Biochemist: The target is a cyclin-like domain-containing protein from Bilateria: MAGAQEKWYFTKDQLQNSPSRKCGLDADKELAYRQQAANLIQDMGQRLQVSQLCINTAIVYMHRFYAFHSFTQFHRNAIAAAALFLAAKVEEQPRKLEYVIKVAHVCLHRGEGVNALTSEQYQEQI

The starting antibody Fv, numbered sequentially along each chain (H: heavy, L: light, target residues unprefixed), is: VH: EVQLQQSGAEVVRSGASVKLSCTASGFSITNAYMHWVKQRPEKGLEWIGWINKDGDTKYVPKFQGKATMTADTSSNTAYLQLSSLTSEDTAVYYCNAFFNENGKDVDYWGQGTLVTVSA VL: DIVMTQSQKFMSTSVGDRVSITCKASQNIENFLAWYQQKPGQSPKLMIYSATIRATGVPDRFTGSGSGTDFTLTISNMQSEDLADYFCQQLLLTPFTFGAGTKLELK

Predicted starting complex, target first:
């Protein structure tokens, strides 16, 4: 899955017939959520020092997930982190789940510090 | 483009208070943790704390009671108030914020405000 | 609090040299470390984040390395405009402490 081909996933038949559209999310919102999730995966992957191949694999996993599931039912931030964790294992570049969660927190809450992470937040990263 | 514009230099008497401002343009402070950093020539950089959009703050303990951070989202401005000033408070004070742009971290710093505490 | 130690306060160098500035954390901060450049009269400028990632516009001659407790900023092919103070900062846990800085000077 190359970055140049990524916009093909975003544009036509999938947006019109997606589970998110069936749950009432408009096409502009779904496209924005897909872009936000892809950007988060890219940022996390760079911080985790995994290969671009691994990052691209995770982005494909995210797009495939949302081909069958709605953004209204599965929050994009959790799925982005899960996709990257899985892709890292599949591409033989595994990272500890705790580390992935800390990196996700930093990407989402720049400058806050990870002092605020709770055990419940760790558990949500399945 | 993003800019953090800080208020001008201050000369204030020992024992007084001063309130410094940091006005953002090109982004909303509701999207960032606004940080304050103190710099004295011989002491390097000292992190004071941050304030978020909800008014939550985090301070280094030595600045508790000395520094008070506030924010006004309608004017897109963060404030640092320093009270009971002493010669130890003579320093340049910076505001800064961290963002992600196009998948990369970017930080923006104000130009700094010199506070000089006179006897 | 996490203490960040830059053991060399001053380093003498020449244009074209390879320079390595070190920073040691008092506990494991994984890769949550930033490097800043500061020239006289200017605010700090982010050079490296996440220990190894160059910020936008930072020349390729700046390289960050290390993880855990030991970190290095390396400047290959030193240029005159690189003469500045360099600070590390840990960004894992508040308070976000800085190292004391390393000043690069011409021989």
């Amino acid at each position: 899955m190359a970055g140049a081909q990524e916009k093909w996933y975003f544009t036509k038949d999938q947006l019109q017939n997606s589970p998110s559209r069936k749950c009432g999310l408009d096409a502009d919102k779904e496209l924005a959520y897909r872009q936000q999730a892809a950007n988060l995966i890219q940022d996390m992957g760079q911080r985790l020092q995994v290969s671009q191949l691994c990052i691209n694999t995770a982005i494909v996993y995210m797009h495939r997930f949302y081909a069958f599931h709605s953004f209204t039912q599965f929050h994009r931030n959790a799925i982005a982190a899960a996709a990257l964790f899985l892709a890292a294992k599949v591409e033989e570049q595994p990272r500890k789940l705790e580390y992935v969660i800390k990196v996700a927190h930093v990407c989402l809450h720049r400058g806050e510090g990870v002092n605020a992470l709770t055990s419940e937040q760790y558990q949500e990263q399945i | 483009e993003v800019q953090l514009q800080q208020s001008g230099a201050e000369v204030v008497r020992s024992g007084a208070s001063v309130k410094l401002s940091c006005t953002a343009s090109g982004f909303s402070i509701t999207n960032a943790y606004m940080h304050w950093v103190k710099q004295r020539p011989e002491k390097g950089l000292e992190w004071i704390g941050w304030i978020n959009k909800d008014g939550d703050t985090k301070y280094v303990p030595k600045f508790q009671g000395k520094a008070t951070m506030t924010a006004d989202t309608s004017s897109n401005t963060a404030y640092l108030q320093l009270s009971s000033l002493t010669s130890e408070d003579t320093a340049v004070y910076y505001c800064n914020a961290f963002f992600n742009e196009n998948g990369k971290d970017v930080d923006y710093w104000g130009q700094g405000t010199l506070v000089t505490v006179s006897a | 609090d996490i203490v960040m130690t830059q053991s060399q306060k001053f380093m003498s160098t020449s244009v074209g040299d390879r320079v390595s500035i070190t920073c040691k954390a008092s506990q494991n901060i994984e890769n949550f470390l930033a490097w800043y450049q500061q020239k006289p009269g200017q605010s700090p400028k982010l050079m490296i984040y996440s220990a190894t990632i160059r910020a936008t516009g930072v020349p390729d001659r700046f390289t960050g390395s290390g993880s855990g407790t030991d970190f290095t900023l390396t400047i290959s092919n030193m240029q005159s405009e690189d003469l500045a103070d360099y600070f590390c900062q840990q960004l894992l846990l508040t308070p976000f402490t800085f190292g004391a800085g390393t000043k690069l000077e011409l021989k």

Structural biologist: All structures and binding outcomes here come from computation, not measurement.

Biochemist: The first mutant combines H:Tyr33Trp, L:Leu92Phe and L:Thr94Ser. H:Tyr33 rests against Gly111 and hydrogen-bonds to Glu112, L:Leu92 pairs backbones with Val114, and L:Thr94 hydrogen-bonds to Asn115. Would you expect the hold to loosen?

Structural biologist: Yes, predicted binding falls sharply, and the antibody cannot be placed reliably. Larger rings may crowd this target loop, but no single mutation can be blamed.

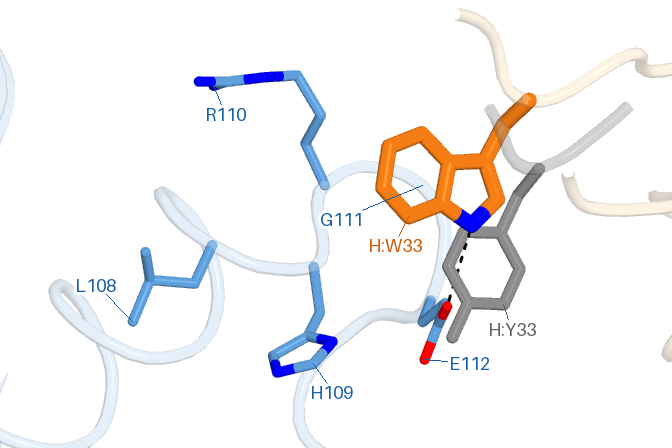
H:Tyr33Trp near Gly111 and Glu112, with the old side chain gray, the new one orange and target residues blue. Only one of the repeated predictions is pictured each time, with dashes for its possible hydrogen bonds; the description keeps to bonds found in a majority of the models.

Biochemist: Do H:Asn100Lys, H:Gly103Arg and L:Thr94Gln leave binding intact? H:Asn100 lies against Arg110, H:Gly103 grazes Asp43 and Gln46, and L:Thr94 holds Asn115.

Structural biologist: No, they badly impair predicted binding, leaving no trustworthy arrangement. Losing a flexible glycine or disturbing the Asn115 bonds could each be responsible.

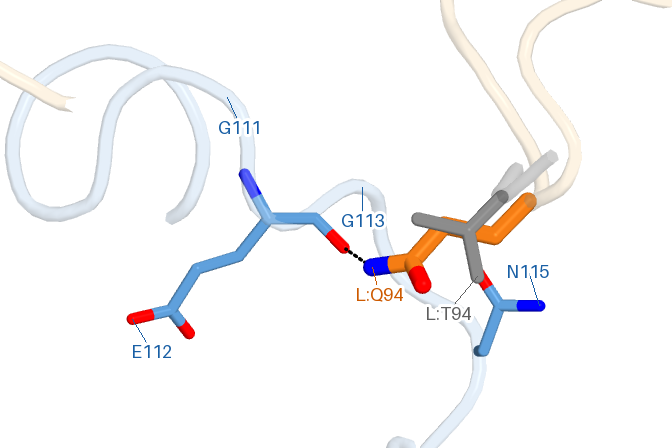
L:Thr94Gln beside Gly113 and Asn115.

Biochemist: H:Phe98, in CDR-H3, only brushes Arg110 and Gly111. If H:Phe98Met were the only difference, would binding remain the same?

Structural biologist: No, it is predicted to increase, so this becomes the parent sequence. Methionine nestles against both residues. Arg110 also gains contact with H:Asp105, a hydrogen bond with the H:Val106 backbone and a salt bridge with H:Asp107, although it loses H:Asn100, and L:Thr52 releases Gln49. A flexible side chain probably lets CDR-H3 settle around that arginine better than a rigid ring does.

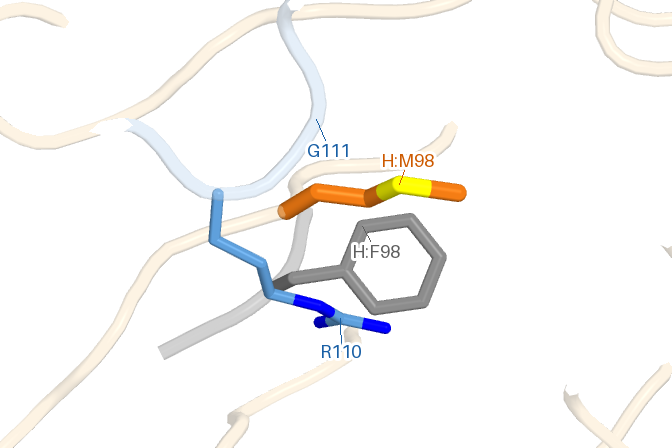
H:Phe98Met beside Arg110 and Gly111.

Biochemist: L:Phe96, in CDR-L3, covers Gly111, Glu112 and Gly113. Does L:Phe96Arg bring stronger binding?

Structural biologist: No, predicted binding weakens greatly, with no dependable placement. Glycines expose their backbone, which likely suits a flat, nonpolar ring better than a charge, even with Glu112 nearby.

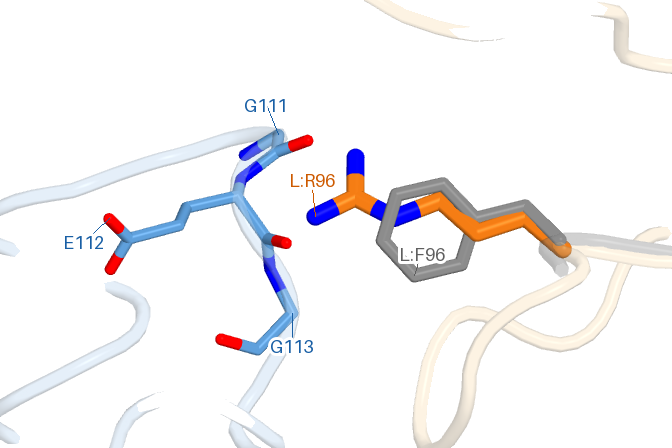
L:Phe96Arg overlaid on the parent complex at Gly111, Glu112 and Gly113.

Biochemist: H:Asp105 forms salt bridges with Arg47 and Arg110. Would you expect H:Asp105Tyr to loosen the hold?

Structural biologist: Yes, drastically in the prediction, and the complex becomes ill-defined. The carboxylate presumably ties the arginines together, which a bulky, neutral tyrosine cannot do.

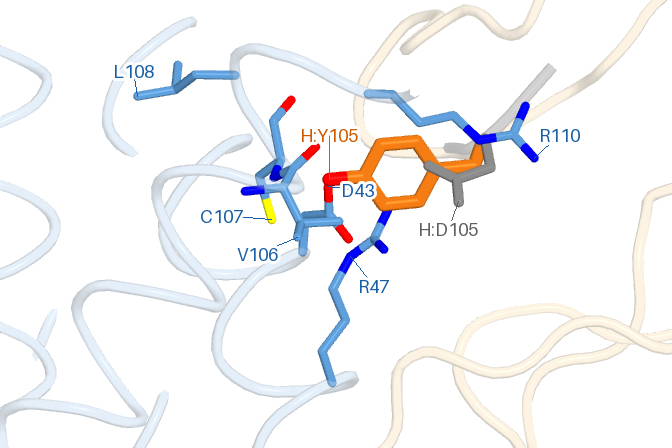
H:Asp105Tyr overlaid on the parent complex near Arg47 and Arg110.

Biochemist: H:Phe99 skims Arg110, H:Asn100 now hydrogen-bonds to Asp43, and L:Leu93 leans on Val114 and Asn115. Do H:Phe99Met, H:Asn100Lys and L:Leu93Trp leave binding intact?

Structural biologist: Yes, predicted binding is essentially untouched, and the parent stays. The H:Met99 backbone bonds to Arg110, while L:Trp93 keeps leucine's partners. H:Lys100 forms a salt bridge with Asp43, bonds to the Cys107 backbone and touches Arg110. It also approaches the positive Arg47, which may offset those gains.

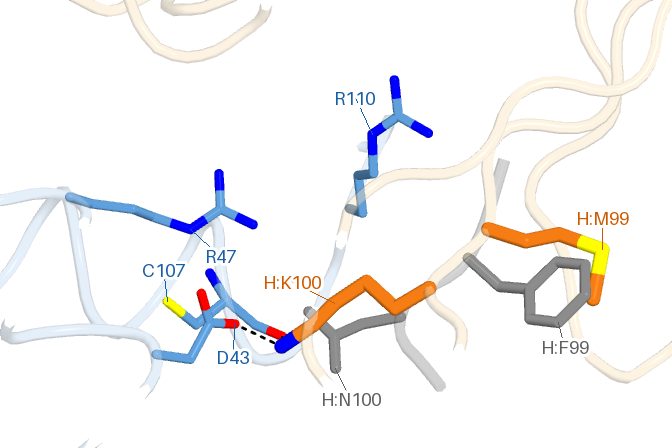
H:Asn100Lys and H:Phe99Met among Asp43, Arg47, Cys107 and Arg110.

Biochemist: H:Tyr33 contacts His109, Gly111 and Glu112, H:Met98 meets Arg110 and Gly111, and H:Gly103 grazes Asp43. With H:Tyr33Arg, H:Met98Asp and H:Gly103Arg, would binding remain the same?

Structural biologist: No, it is expected to drop steeply, and no credible complex emerges. Each new charge has an opposite charge nearby, but stripping away water and losing close packing may cost more than pairing returns.

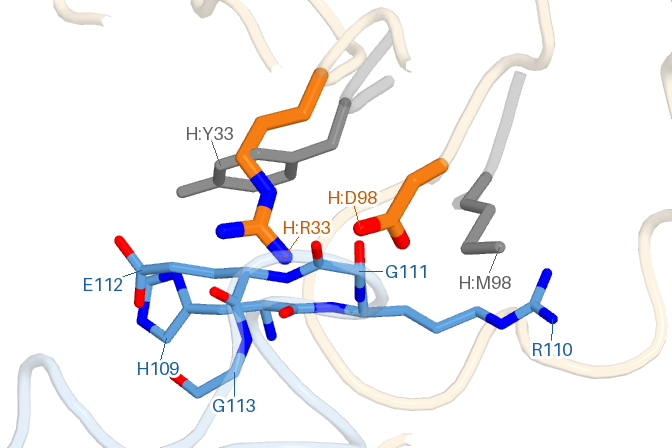
H:Tyr33Arg and H:Met98Asp overlaid on the parent complex along His109 to Gly113.

Biochemist: L:Glu30, in CDR-L1, touches Tyr99 and forms a salt bridge with Lys102, while L:Leu93 sits by Val114 and Asn115. Do L:Glu30Trp and L:Leu93Trp bring stronger binding?

Structural biologist: No, predicted binding about matches the parent sequence, which we keep. L:Trp30 lies against Lys96 and Tyr99, L:Leu92 picks up Lys102, and L:Trp93 finds no new partner. The added packing may compensate for the lost salt bridge.

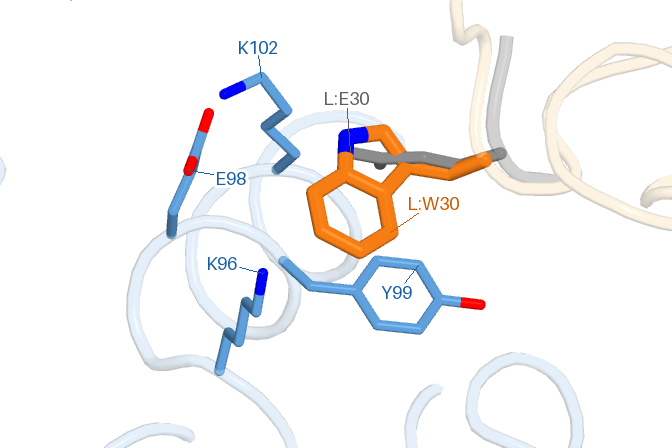
L:Glu30Trp near Lys96, Glu98, Tyr99 and Lys102.

Biochemist: L:Phe32 sits against Tyr99, Lys102, Val103 and Val106 on a target helix. Would you expect L:Phe32Tyr to loosen the hold?

Structural biologist: Yes, the modelled hold loosens. Tyrosine keeps only Lys102 and Val106. Hydrogen bonds vanish from L:Asn31 to Tyr99, L:Ser50 to Arg47 and H:Trp50 to Gly111, and H:Asp105 nears the like-charged Asp43. The hydroxyl seems to fit this greasy patch poorly, shifting the wider interface.

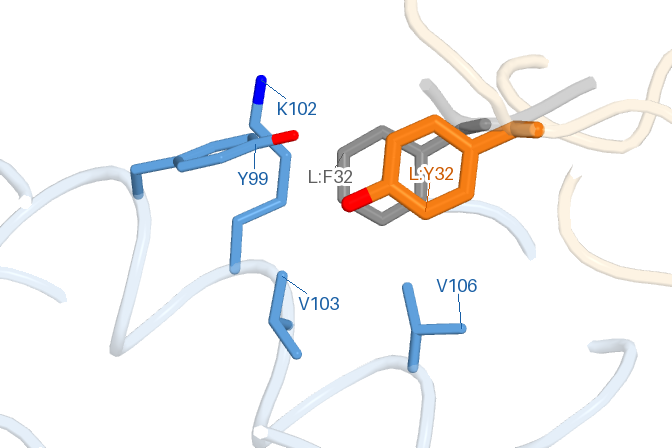
L:Phe32Tyr among Tyr99, Lys102, Val103 and Val106.

Biochemist: Take H:Asn100Lys with L:Glu30Trp, replacing the hydrogen bond to Asp43 and the contacts with Tyr99 and Lys102. Is binding left intact?

Structural biologist: Yes, and it is predicted to improve, giving a new parent sequence. H:Lys100 again pairs with Asp43 and reaches Cys107 and Arg110, despite nearby Arg47. L:Trp30 spreads over Lys96, Glu98 and Tyr99, and L:Leu92 gains Lys102, though L:Tyr49 slips from Arg47. Both mutations appeared in neutral mutants containing L:Leu93Trp, so either small benefits add up here or that tryptophan was masking them.

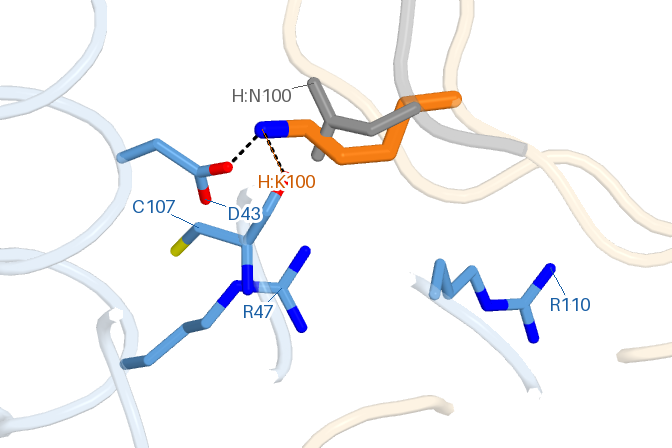
H:Asn100Lys with Asp43, Arg47, Cys107 and Arg110.

Biochemist: The H:Phe99 backbone now bonds to Arg110, H:Asp105 bridges Arg47 and Arg110, and L:Leu93 touches Val114 and Asn115. With H:Phe99Tyr, H:Asp105Ser and L:Leu93Gly, would binding remain the same?

Structural biologist: No, computed binding decreases severely, and the antibody's position is unresolved. Losing the aspartate's charge is my main suspect, given H:Asp105Tyr, but the other mutations may contribute.

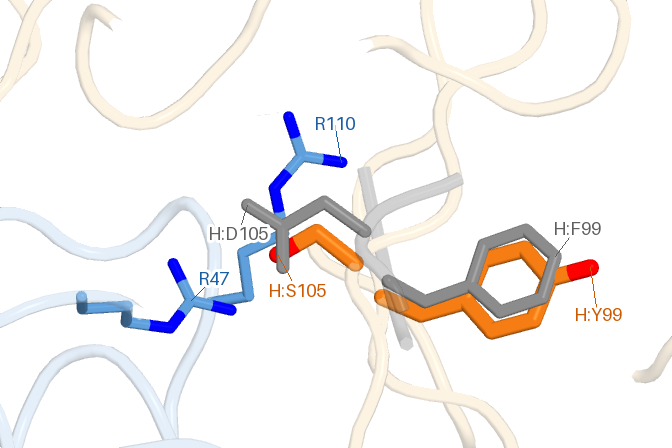
H:Asp105Ser and H:Phe99Tyr overlaid on the parent complex near Arg47 and Arg110.

Biochemist: L:Asn31 hydrogen-bonds to Tyr99 and the Arg47 backbone, L:Ser50 to Arg47, and the H:Phe99 backbone to Arg110. Do H:Phe99Met, L:Asn31Leu and L:Ser50Asn bring stronger binding?

Structural biologist: Yes, stronger binding is predicted, and all three enter the parent sequence. L:Leu31 gives up asparagine's bonds and rests against Gln49. L:Asn50 takes over the Arg47 backbone bond and lies along that residue, L:Thr52 regains Gln49, and H:Met99 preserves the Arg110 bond. The light chain's neighbouring loops may divide the work better, although the credit cannot be separated.

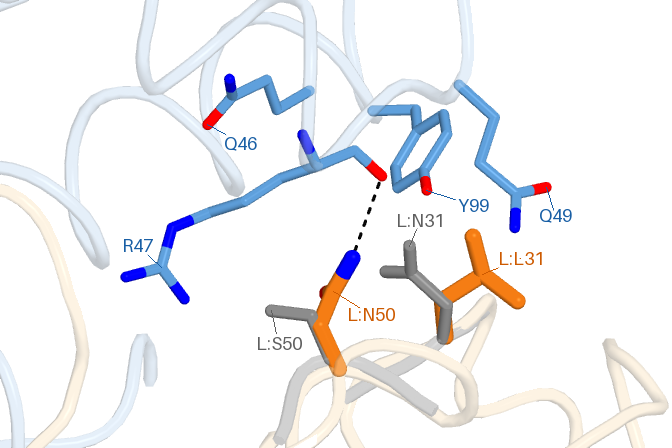
L:Asn31Leu and L:Ser50Asn near Gln46, Arg47, Gln49 and Tyr99.

Biochemist: H:Lys100 engages Asp43, Cys107 and Arg110, and L:Phe32 covers the patch around Val103 and Val106. Would you expect H:Lys100His with L:Phe32Arg to loosen the hold?

Structural biologist: Yes, the predicted loss is large, with no convincing binding mode. Histidine is shorter than lysine and mostly neutral, while arginine would put charge beside valines and Lys102. Either could hurt.

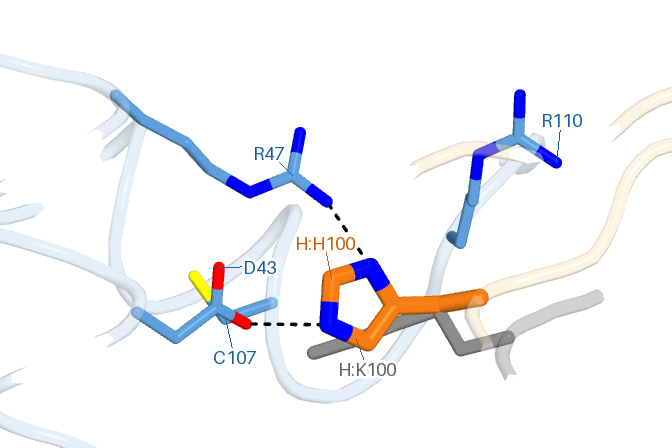
H:Lys100His near Asp43, Arg47, Cys107 and Arg110.

Biochemist: L:Leu31 touches Gln49, and the framework residue L:Tyr49 only skirts Arg47. Do L:Leu31Phe and L:Tyr49His leave binding intact?

Structural biologist: No, they impair predicted binding. L:Phe31 keeps Gln49 and adds Tyr99, while L:His49 has no lasting contact with the target. Those modest changes do not readily explain the decline.

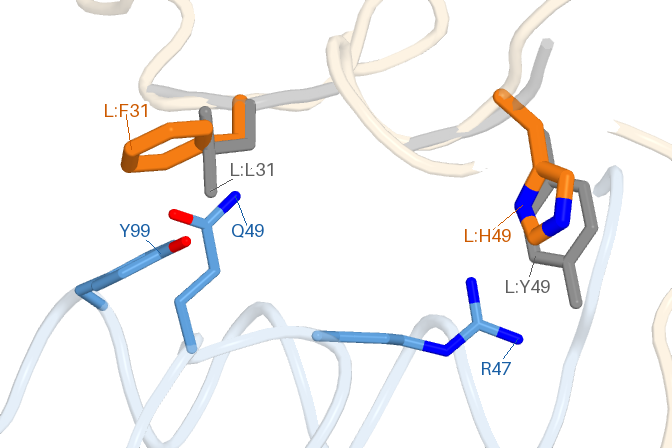
L:Leu31Phe and L:Tyr49His near Arg47, Gln49 and Tyr99.

Biochemist: L:Asn50 holds Arg47, and L:Phe96 covers Gly111 through Gly113. If L:Asn50Tyr and L:Phe96Tyr were the only differences, would binding remain the same?

Structural biologist: No, it is predicted to decrease greatly. L:Tyr50 stays against Arg47 but trades the backbone bond for one to Tyr99. L:Tyr96 bonds to the backbones of Gly111 and Gly113 but loses Glu112, while H:His35 loses its bond to Gly111 and H:Met98 its contact there. The hydroxyl may displace the loop from the heavy chain, though L:Tyr50 could share the blame.

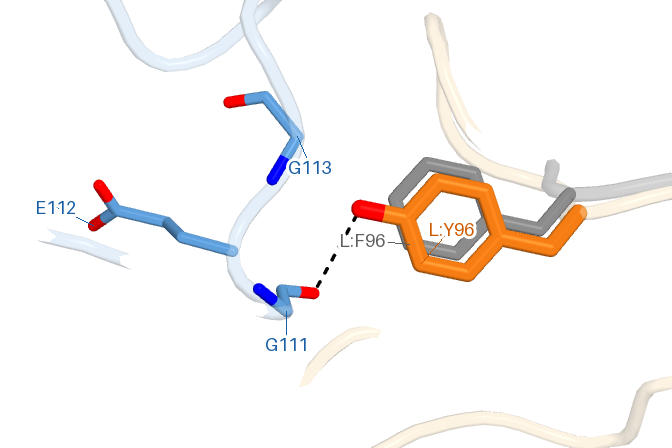
L:Phe96Tyr beside Gly111, Glu112 and Gly113.

Biochemist: Which design is best overall?

Structural biologist: The one carrying H:Phe98Met, H:Phe99Met, H:Asn100Lys, L:Glu30Trp, L:Asn31Leu and L:Ser50Asn. It has a confidently modelled interface and far better predicted binding than the start: VH: EVQLQQSGAEVVRSGASVKLSCTASGFSITNAYMHWVKQRPEKGLEWIGWINKDGDTKYVPKFQGKATMTADTSSNTAYLQLSSLTSEDTAVYYCNAMMKENGKDVDYWGQGTLVTVSA VL: DIVMTQSQKFMSTSVGDRVSITCKASQNIWLFLAWYQQKPGQSPKLMIYNATIRATGVPDRFTGSGSGTDFTLTISNMQSEDLADYFCQQLLLTPFTFGAGTKLELK

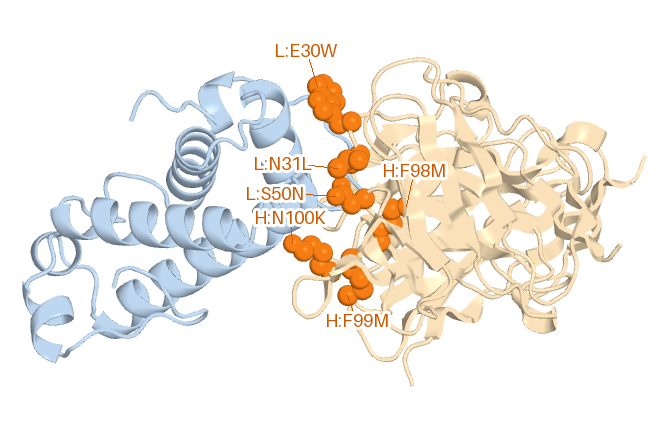
The final complex, with the target pale blue, the antibody pale orange and mutated side chains as orange spheres.

Biochemist: So what does this target want from a binder?

Structural biologist: The predictions favor a close fit around the loop from Arg110 to Asn115. That means flexible methionine at H:98, a nonpolar ring at L:96, and an acid at H:105 between Arg47 and Arg110, supported by H:Asp107. The best design also retains the hydrogen bonds from H:Tyr33, H:His35, H:Trp50, L:Leu92 and L:Thr94 to that loop.

On the helices, they favor phenylalanine at L:32 against Val103 and Val106. Lysine at H:100 facing Asp43, tryptophan at L:30 over Tyr99, leucine at L:31 by Gln49 and asparagine at L:50 on Arg47 are favored too, but only as tested in combinations.

They argue against removing the charge at H:105, adding a hydroxyl at L:32 or placing arginine at L:96. Extra hydrogen bonds or apparent charge partners seem poor bargains when they disturb the packing already there.